The target was glutaredoxin-1 from Neocopepoda.

Target sequence: MTNKDKSYVEGQIKSKKVFVISKTYCPFATKAKDVLKKYDISPENIEILEIDGSEFCEEIQDYMKSLTGARTVPRVFIGGECIGGGSETESLHKSKKLEPMLKNVGAI

Starting nanobody (both chains numbered sequentially): EVQLVESGGGLVQTGDSLRLSCAASGSDISLYAMAWFRQAPGKQRELVARVNTYGITNYADFAKVRFTISRDTAKQTVYLQMSSLRPEDTAVYYCAVLKKTDHYWGQGTQVTVSS

Structure prediction before any mutation:
Amino acid sequence: MTNKDKSYVEGQIKSKKVFVISKTYCPFATKAKDVLKKYDISPENIEILEIDGSEFCEEIQDYMKSLTGARTVPRVFIGGECIGGGSETESLHKSKKLEPMLKNVGAI
Amino acid sequence: EVQLVESGGGLVQTGDSLRLSCAASGSDISLYAMAWFRQAPGKQRELVARVNTYGITNYADFAKVRFTISRDTAKQTVYLQMSSLRPEDTAVYYCAVLKKTDHYWGQGTQVTVSS
């Protein structure tokens, strides 16, 4: 099993154009992923980490609280910047602000 | 190197309002996410509010109704408007620059709310 711990998460935030901390059964995480699917984000530009089965789940959520102020999922990063969770992601999509953000970081 | 200086803290009564200011120098804060954190004695530092480079704000649950983060990039200053203060809000409040995974902190300003 690949060690997808705090260090892995930190690396993904620094390097991935779109990075999502998620849990497979979370409705808000599903909403964020569904919104992002509406864009032509190349697979190499997006990483989604499902933490609900990971031995590092608590460690990652603690890191999210220290880094972003919230341990809840989803945590959505665009160009290394946390934009929030599912509600914030949907709001940006509906206000037509999400596409320019994705283009600005080169995700699309 | 960015330098952050917080001000506006003090002793206030339950129900009062306060406006905290964070003056930044040494870097253009419009390029980075900015945040307020707080730390009460014996507790871990916790987010109060964040505004990112896109202008998106996020608030802790305790702050969503009562606190507002804003910034003035021309003045290189970030604000935290706090209203309806409670004794539970007593803490040192820190301004921060958030550079992806790195946090750069000010020295903090004490807010004490008496009953």

All structures and binding effects were computed rather than measured, and may be mistaken.

## Mutant 1

Here p.Asn58Phe + p.Thr101Val raised predicted binding. In the binder's CDR2, Asn58 had only grazed the target, whereas Phe58 lay against its Gly69 and Ala70. In CDR3, Val101 kept threonine's contacts with target Glu10, Ile13, Lys14 and Leu67, trading a hydroxyl for a methyl that plausibly suited their nonpolar parts. Binder Tyr54 also gained a hydrogen bond to target Asn104. Neither swap could be credited alone, and both entered the new incumbent.

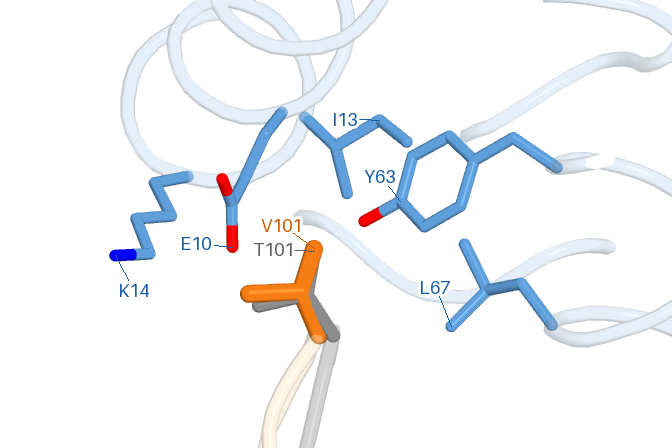
The p.Thr101Val swap is shown with the old side chain gray, the new one orange, and target residues, including Ile13 and Leu67, blue. Here and below, any dashes link polar atoms that lie close in one sampled model; only those that persist from model to model count as bonds in the text.

## Mutant 2

Basically, p.Lys100Ser + p.Val101Arg pushed predicted binding sharply downward, leaving no reliable complex. The binder's Lys100 had hydrogen-bonded to the backbone of target Lys14 and rested against Gly80. Serine was probably too short to do the same, while arginine brought bulk and charge to valine's partly nonpolar site.

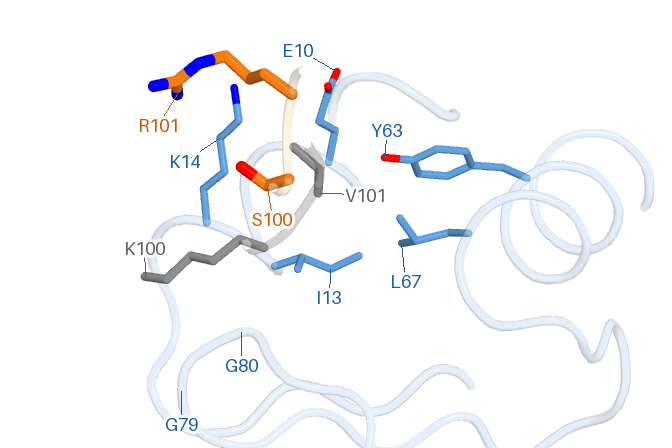
Swaps p.Lys100Ser + p.Val101Arg are overlaid on the incumbent's pose near target Ile13, Lys14 and Gly80.

## Mutant 3

With p.Arg50Gln + p.Lys100Tyr, the complex was predicted to form far less readily, and its arrangement became uncertain. The binder's Arg50, in CDR2, had hydrogen-bonded to the backbones of target Thr68 and Cys82. Both swaps removed long, positively charged donors, which are well suited to reaching backbone carbonyls.

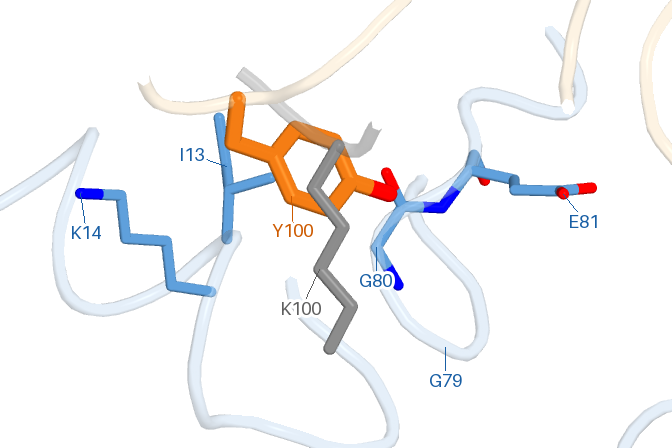
The p.Lys100Tyr swap is overlaid on the incumbent's pose near target Lys14 and Gly80.

## Mutant 4

Given p.Tyr54Glu + p.Val101Trp, the mutant was expected to fall far short of the incumbent, with no dependable binding geometry. Glutamate replaced a CDR2 ring that had touched target Met101 and bonded to Asn104. Tryptophan may have been too large for valine's place against the target's helices.

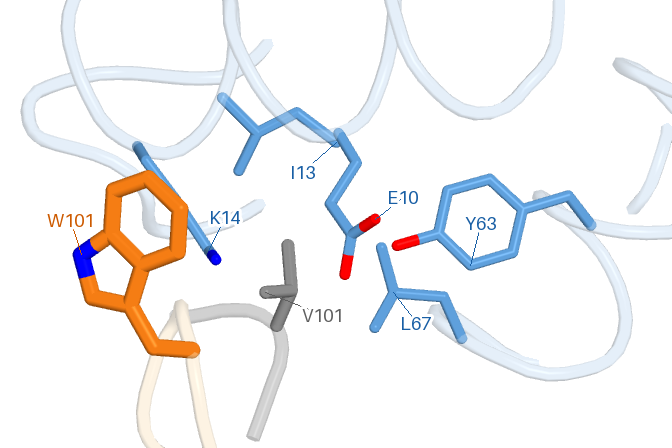
The p.Val101Trp swap is overlaid on the incumbent's pose near target Ile13, Tyr63 and Leu67.

## Mutant 5

For the p.Arg50Ser + p.Tyr54Gly mutant, predicted binding deteriorated severely, and no convincing complex emerged. Serine could hardly span arginine's distance to target Thr68 and Cys82, and glycine offered target Met101 no side chain while perhaps loosening CDR2.

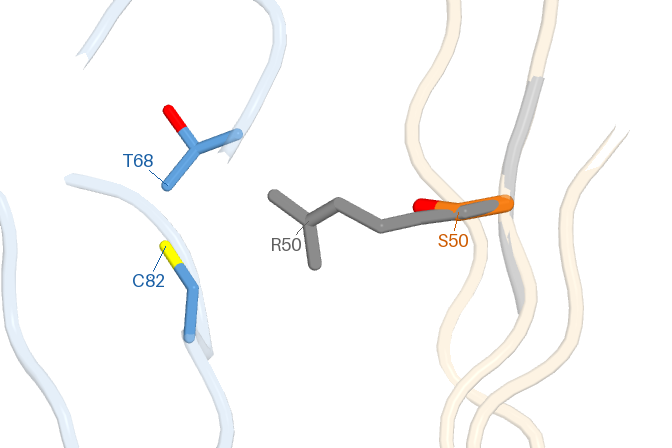
The p.Arg50Ser swap is overlaid on the incumbent's pose beside target Thr68 and Cys82.

## Mutant 6

For this binder, p.Arg50Ser + p.Lys100Glu greatly hindered predicted binding, leaving its placement unresolved. Both basic side chains that had bonded to the target's backbone were gone. Glutamate could not donate lysine's hydrogen bond and might have been repelled by target Glu10.

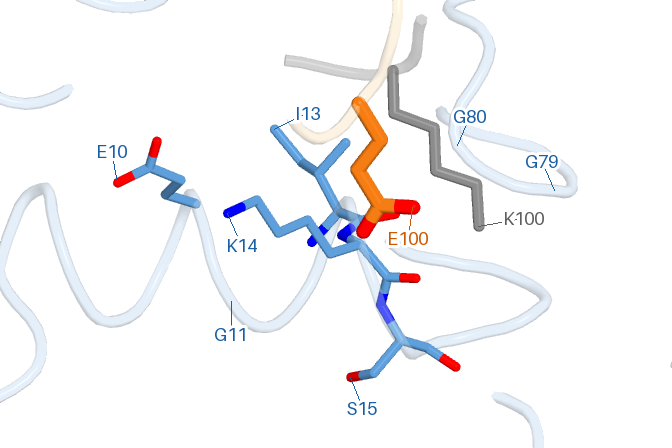
The p.Lys100Glu swap is overlaid on the incumbent's pose near target Glu10 and Lys14.

## Mutant 7

Here p.Arg50His + p.Val101Leu lowered predicted binding drastically, with no trustworthy complex. Histidine lacked arginine's reach toward target Thr68 and Cys82. Leucine preserved valine's hydrophobicity but changed its size and branching; whether that mattered could not be separated from the loss of arginine.

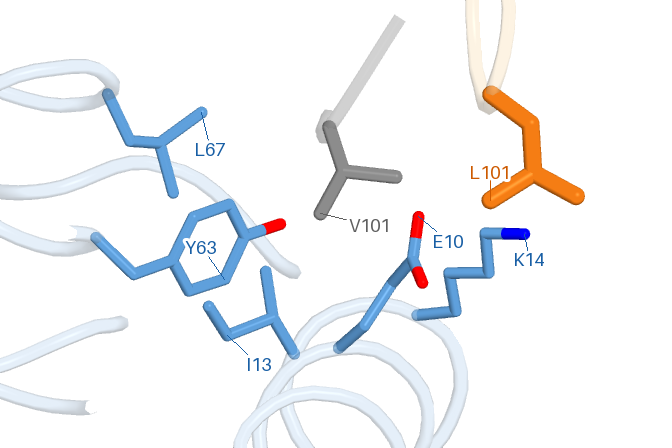
The p.Val101Leu swap is overlaid on the incumbent's pose near target Ile13 and Leu67.

## Mutant 8

Basically, p.Asn52Tyr + p.Lys100Ser drove predicted binding far downward, and the binder found no settled position. Its Asn52, in CDR2, had barely met the target strand from Glu81 to Ile83, where tyrosine might not have fitted. Serine again removed the lysine that bonded to target Lys14.

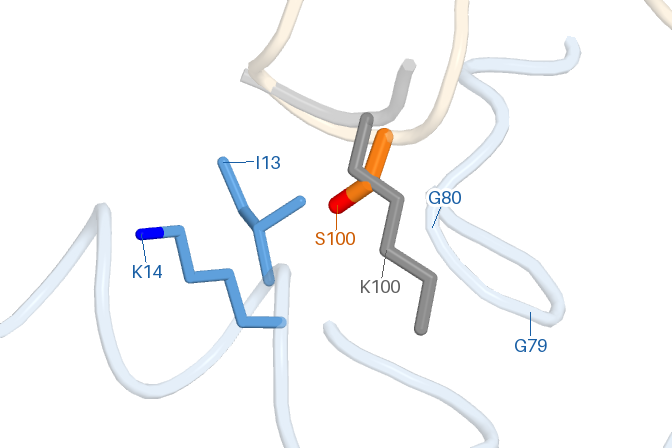
The p.Lys100Ser swap is shown near target Lys14, Gly79 and Gly80.

## Mutant 9

With p.Asn52Tyr + p.Thr57Pro, the complex was expected to form much less readily and could not be modelled confidently. The binder's Thr57 had made no lasting target contact, but proline could have distorted CDR2. Tyr52 was equally suspect, having now appeared in two heavy losses.

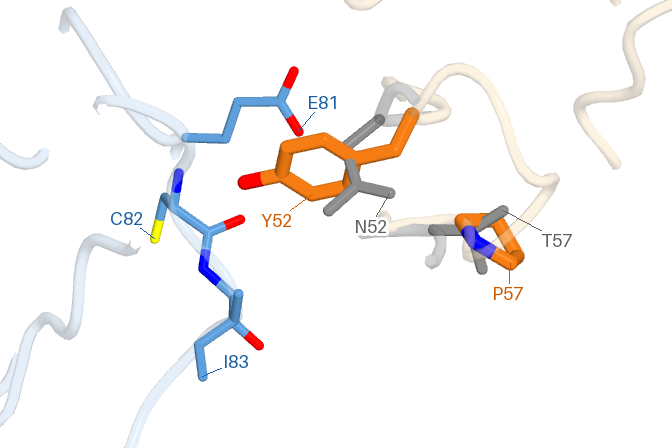
Swaps p.Asn52Tyr + p.Thr57Pro are overlaid on the incumbent's pose beside target Glu81, Cys82 and Ile83.

## Mutant 10

Given p.Arg50Gln + p.Lys100Gln, the mutant was expected to fall short of the incumbent. The binder's Gln50 lost arginine's hydrogen bonds and only brushed target Thr68 and Cys82. Its Gln100 bonded to the backbone of target Gly79 instead of Lys14, and its Phe58 shifted toward Cys82, Ile83 and Gly84. Mutant 3 differed only in having tyrosine at binder position 100 and fared much worse, suggesting that a flexible donor suited this site better than a ring.

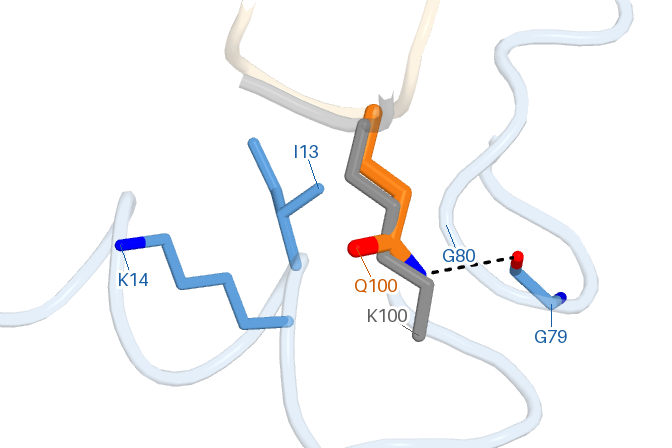
The p.Lys100Gln swap is shown near target Lys14, Gly79 and Gly80.

## Mutant 11

For the p.Asn52Leu + p.Lys99Arg mutant, predicted binding persisted essentially unchanged. The binder's Leu52 settled against target Glu81 and Ile83, which asparagine had scarcely touched, while CDR3 position 99 still made no steady contact. Binder His103 gained a bond to the backbone of target Leu67, but Ile56 and Phe58 lost packing, perhaps cancelling the gains. Mutant 1 remained the incumbent.

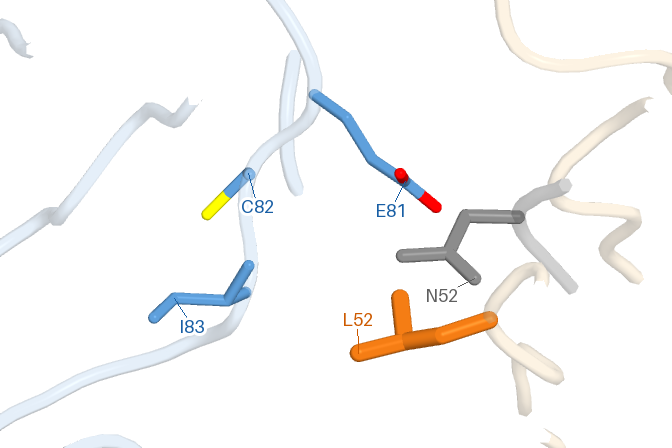
The p.Asn52Leu swap is shown beside target Glu81, Cys82 and Ile83.

## Mutant 12

For this binder, p.Phe58Gln + p.Val101Glu strongly hindered predicted binding, yielding no credible complex. Glutamine replaced the ring lying on target Gly69 and Ala70. Glutamate put a negative charge beside target Glu10, Ile13 and Leu67, where repulsion and poor hydration could both have been costly.

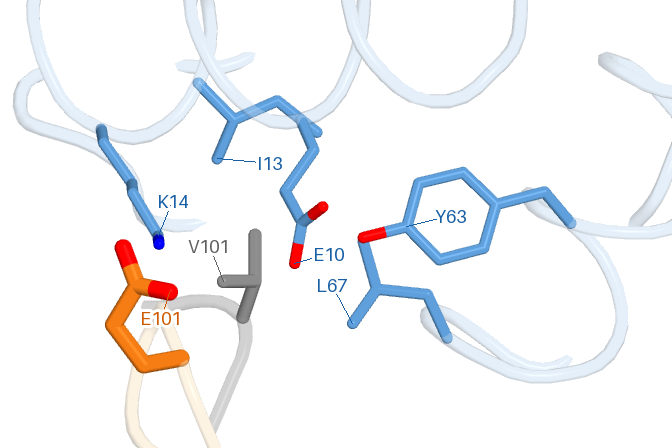
The p.Val101Glu swap is overlaid on the incumbent's pose near target Glu10, Ile13 and Leu67.

## Mutant 13

Here p.Asn52Leu + p.Phe58Gln raised predicted binding, and both swaps were carried into the incumbent. The binder's Leu52 again packed against target Glu81 and Ile83, while Gln58 exchanged phenylalanine's packing for a hydrogen bond to the Ile83 backbone. Binder Ala33 gained contact with target Glu81, and Ile56 lost contact with Met101. Since leucine had brought no net gain in mutant 11, glutamine probably contributed. This also pointed to Glu101 as the likelier liability in mutant 12.

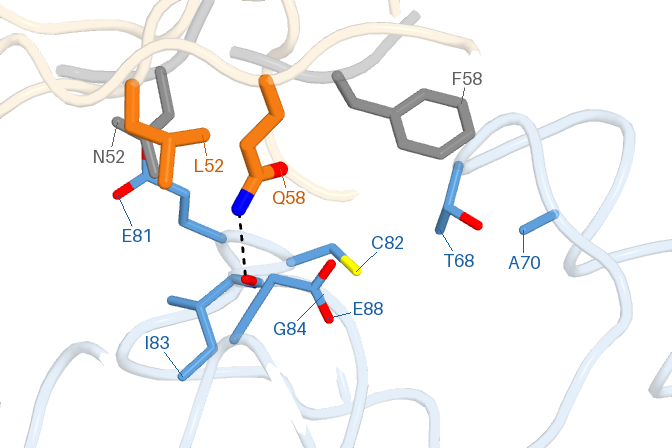
Swaps p.Asn52Leu + p.Phe58Gln are shown near target Ala70, Glu81 and Ile83.

## Mutant 14

Basically, p.Gln58Asn + p.Lys100Gly pushed predicted binding downward. The binder's Asn58, one methylene shorter than glutamine, no longer bonded to target Ile83, and Gly100 forfeited the bond to target Lys14. Extra contact between binder Val101 and target Leu67 apparently did not compensate.

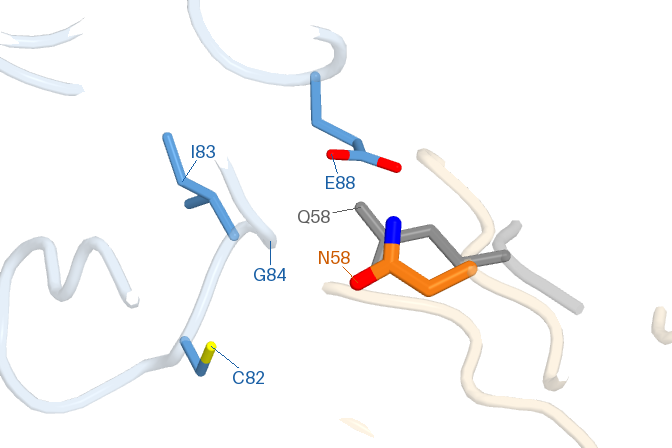
The p.Gln58Asn swap is shown beside target Cys82, Ile83, Gly84 and Glu88.

## Mutant 15

With p.Tyr54Thr + p.Lys100Leu, the complex was predicted to form far less readily, and no orientation was well supported. Threonine replaced the ring that had met target Met101 and Asn104. Leucine offered no donor for the target's Lys14 backbone and may have crowded it.

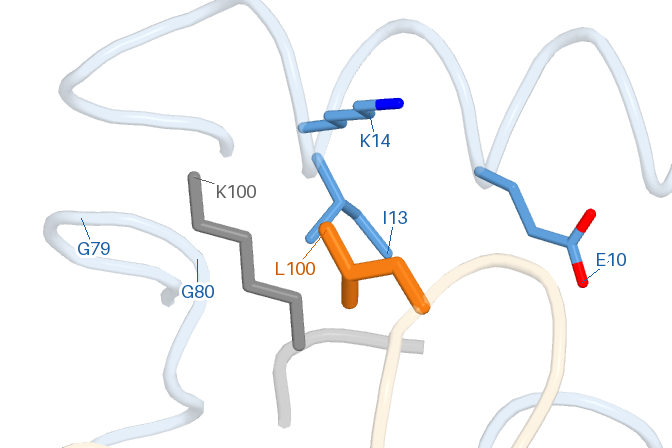
The p.Lys100Leu swap is shown near target Ile13, Lys14 and Gly80.

## Mutant 16

Given p.Leu31Lys + p.Tyr54Ser, the mutant was expected to surpass the incumbent, which it replaced. The contacts did not explain why. Binder position 31, in CDR1, had no steady target contact either way, Ser54 lost the bond to target Asn104 and barely reached Met101, and Ala33 lost its packing against target Glu81. Tyr54 thus appeared dispensable, casting more suspicion on the accompanying swaps in mutants 4, 5 and 15.

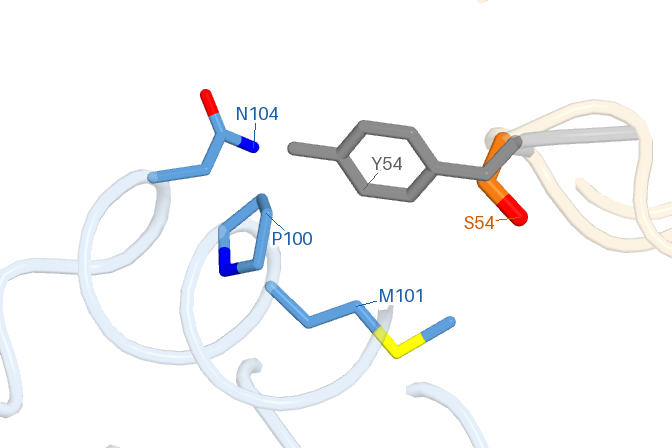
The p.Tyr54Ser swap is shown near target Pro100, Met101 and Asn104.

## Mutant 17

For the p.Ala33Lys + p.His103Trp mutant, predicted binding deteriorated steeply, with no reliable docking arrangement. The binder's His103, in CDR3, had both touched target Leu67 and bonded to its backbone, a fit that bulkier tryptophan may have spoiled. Lysine in CDR1 might have paired with target Glu81, but needed much more room than alanine.

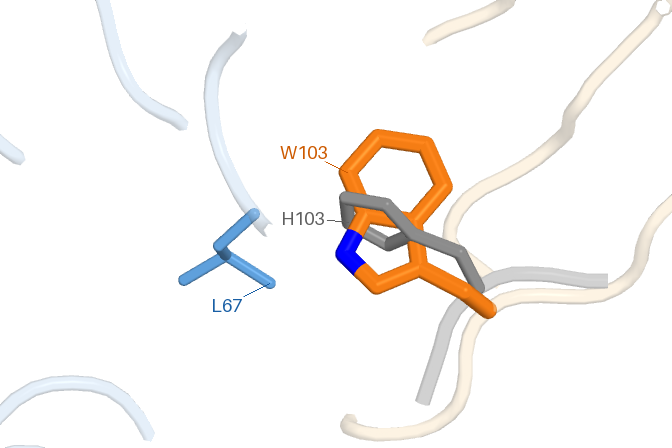
The p.His103Trp swap is overlaid on the incumbent's pose beside target Leu67.

## Mutant 18

For this binder, p.Asp28Ser + p.Tyr32Gln helped predicted binding, and both swaps were kept. Neither CDR1 position steadily touched the target before or afterward, so contacts offered no explanation. An indirect effect through loop shape or charge was possible.

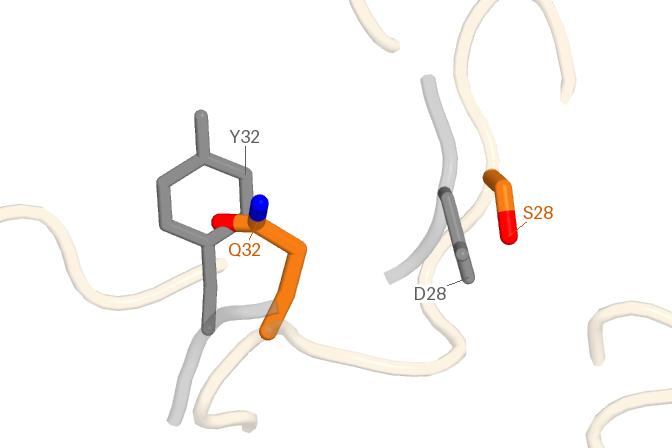
Swaps p.Asp28Ser + p.Tyr32Gln are shown, with no target residue close enough to draw.

## What the predictions favored

Mutant 18 was the best overall, with a confidently modelled interface and far better predicted binding than the start. It carried p.Asp28Ser + p.Leu31Lys + p.Tyr32Gln + p.Asn52Leu + p.Tyr54Ser + p.Asn58Gln + p.Thr101Val.

Final sequence: EVQLVESGGGLVQTGDSLRLSCAASGSSISKQAMAWFRQAPGKQRELVARVLTSGITQYADFAKVRFTISRDTAKQTVYLQMSSLRPEDTAVYYCAVLKKVDHYWGQGTQVTVSS

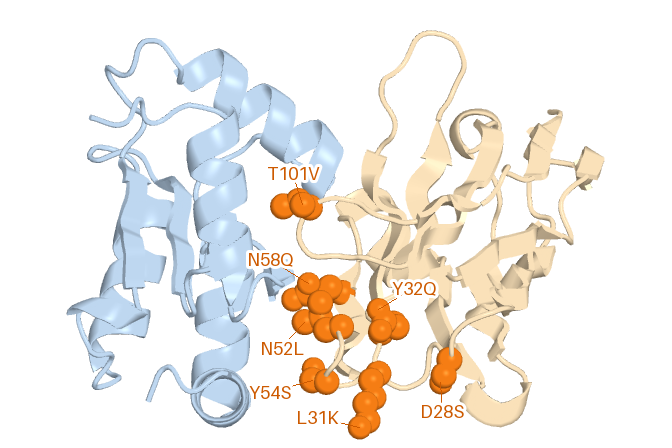
The final complex is shown with the target pale blue, the binder pale orange, and side chains differing from the start as orange spheres.

The predictions favored hydrogen bonds to the target's backbone, supported by modestly sized nonpolar side chains. In CDR3, this meant long, flexible Lys100 bonding to target Lys14, compact Val101 against target Glu10, Ile13 and Lys14, and His103 bonding to target Leu67.

In CDR2, the target's strand was best served by Arg50 against Cys82, Leu52 against Glu81, hydrogen bonds from Thr53 to Glu81, and a glutamine at position 58 long enough to reach the Ile83 backbone. Binder Ile56 covered target Leu92 and Lys97, while framework Gln44 and Leu47 met target Lys65 and Gly69. Serine sufficed at binder position 54, and polar residues were accepted at 28, 31 and 32.

Because swaps always came in pairs, individual penalties remained inferences. Still, the predictions argued against replacing the binder's Arg50 or Lys100, placing larger or charged residues at 101, or introducing tyrosine at 52, and they gave no support to proline at 57, lysine at 33 or tryptophan at 103.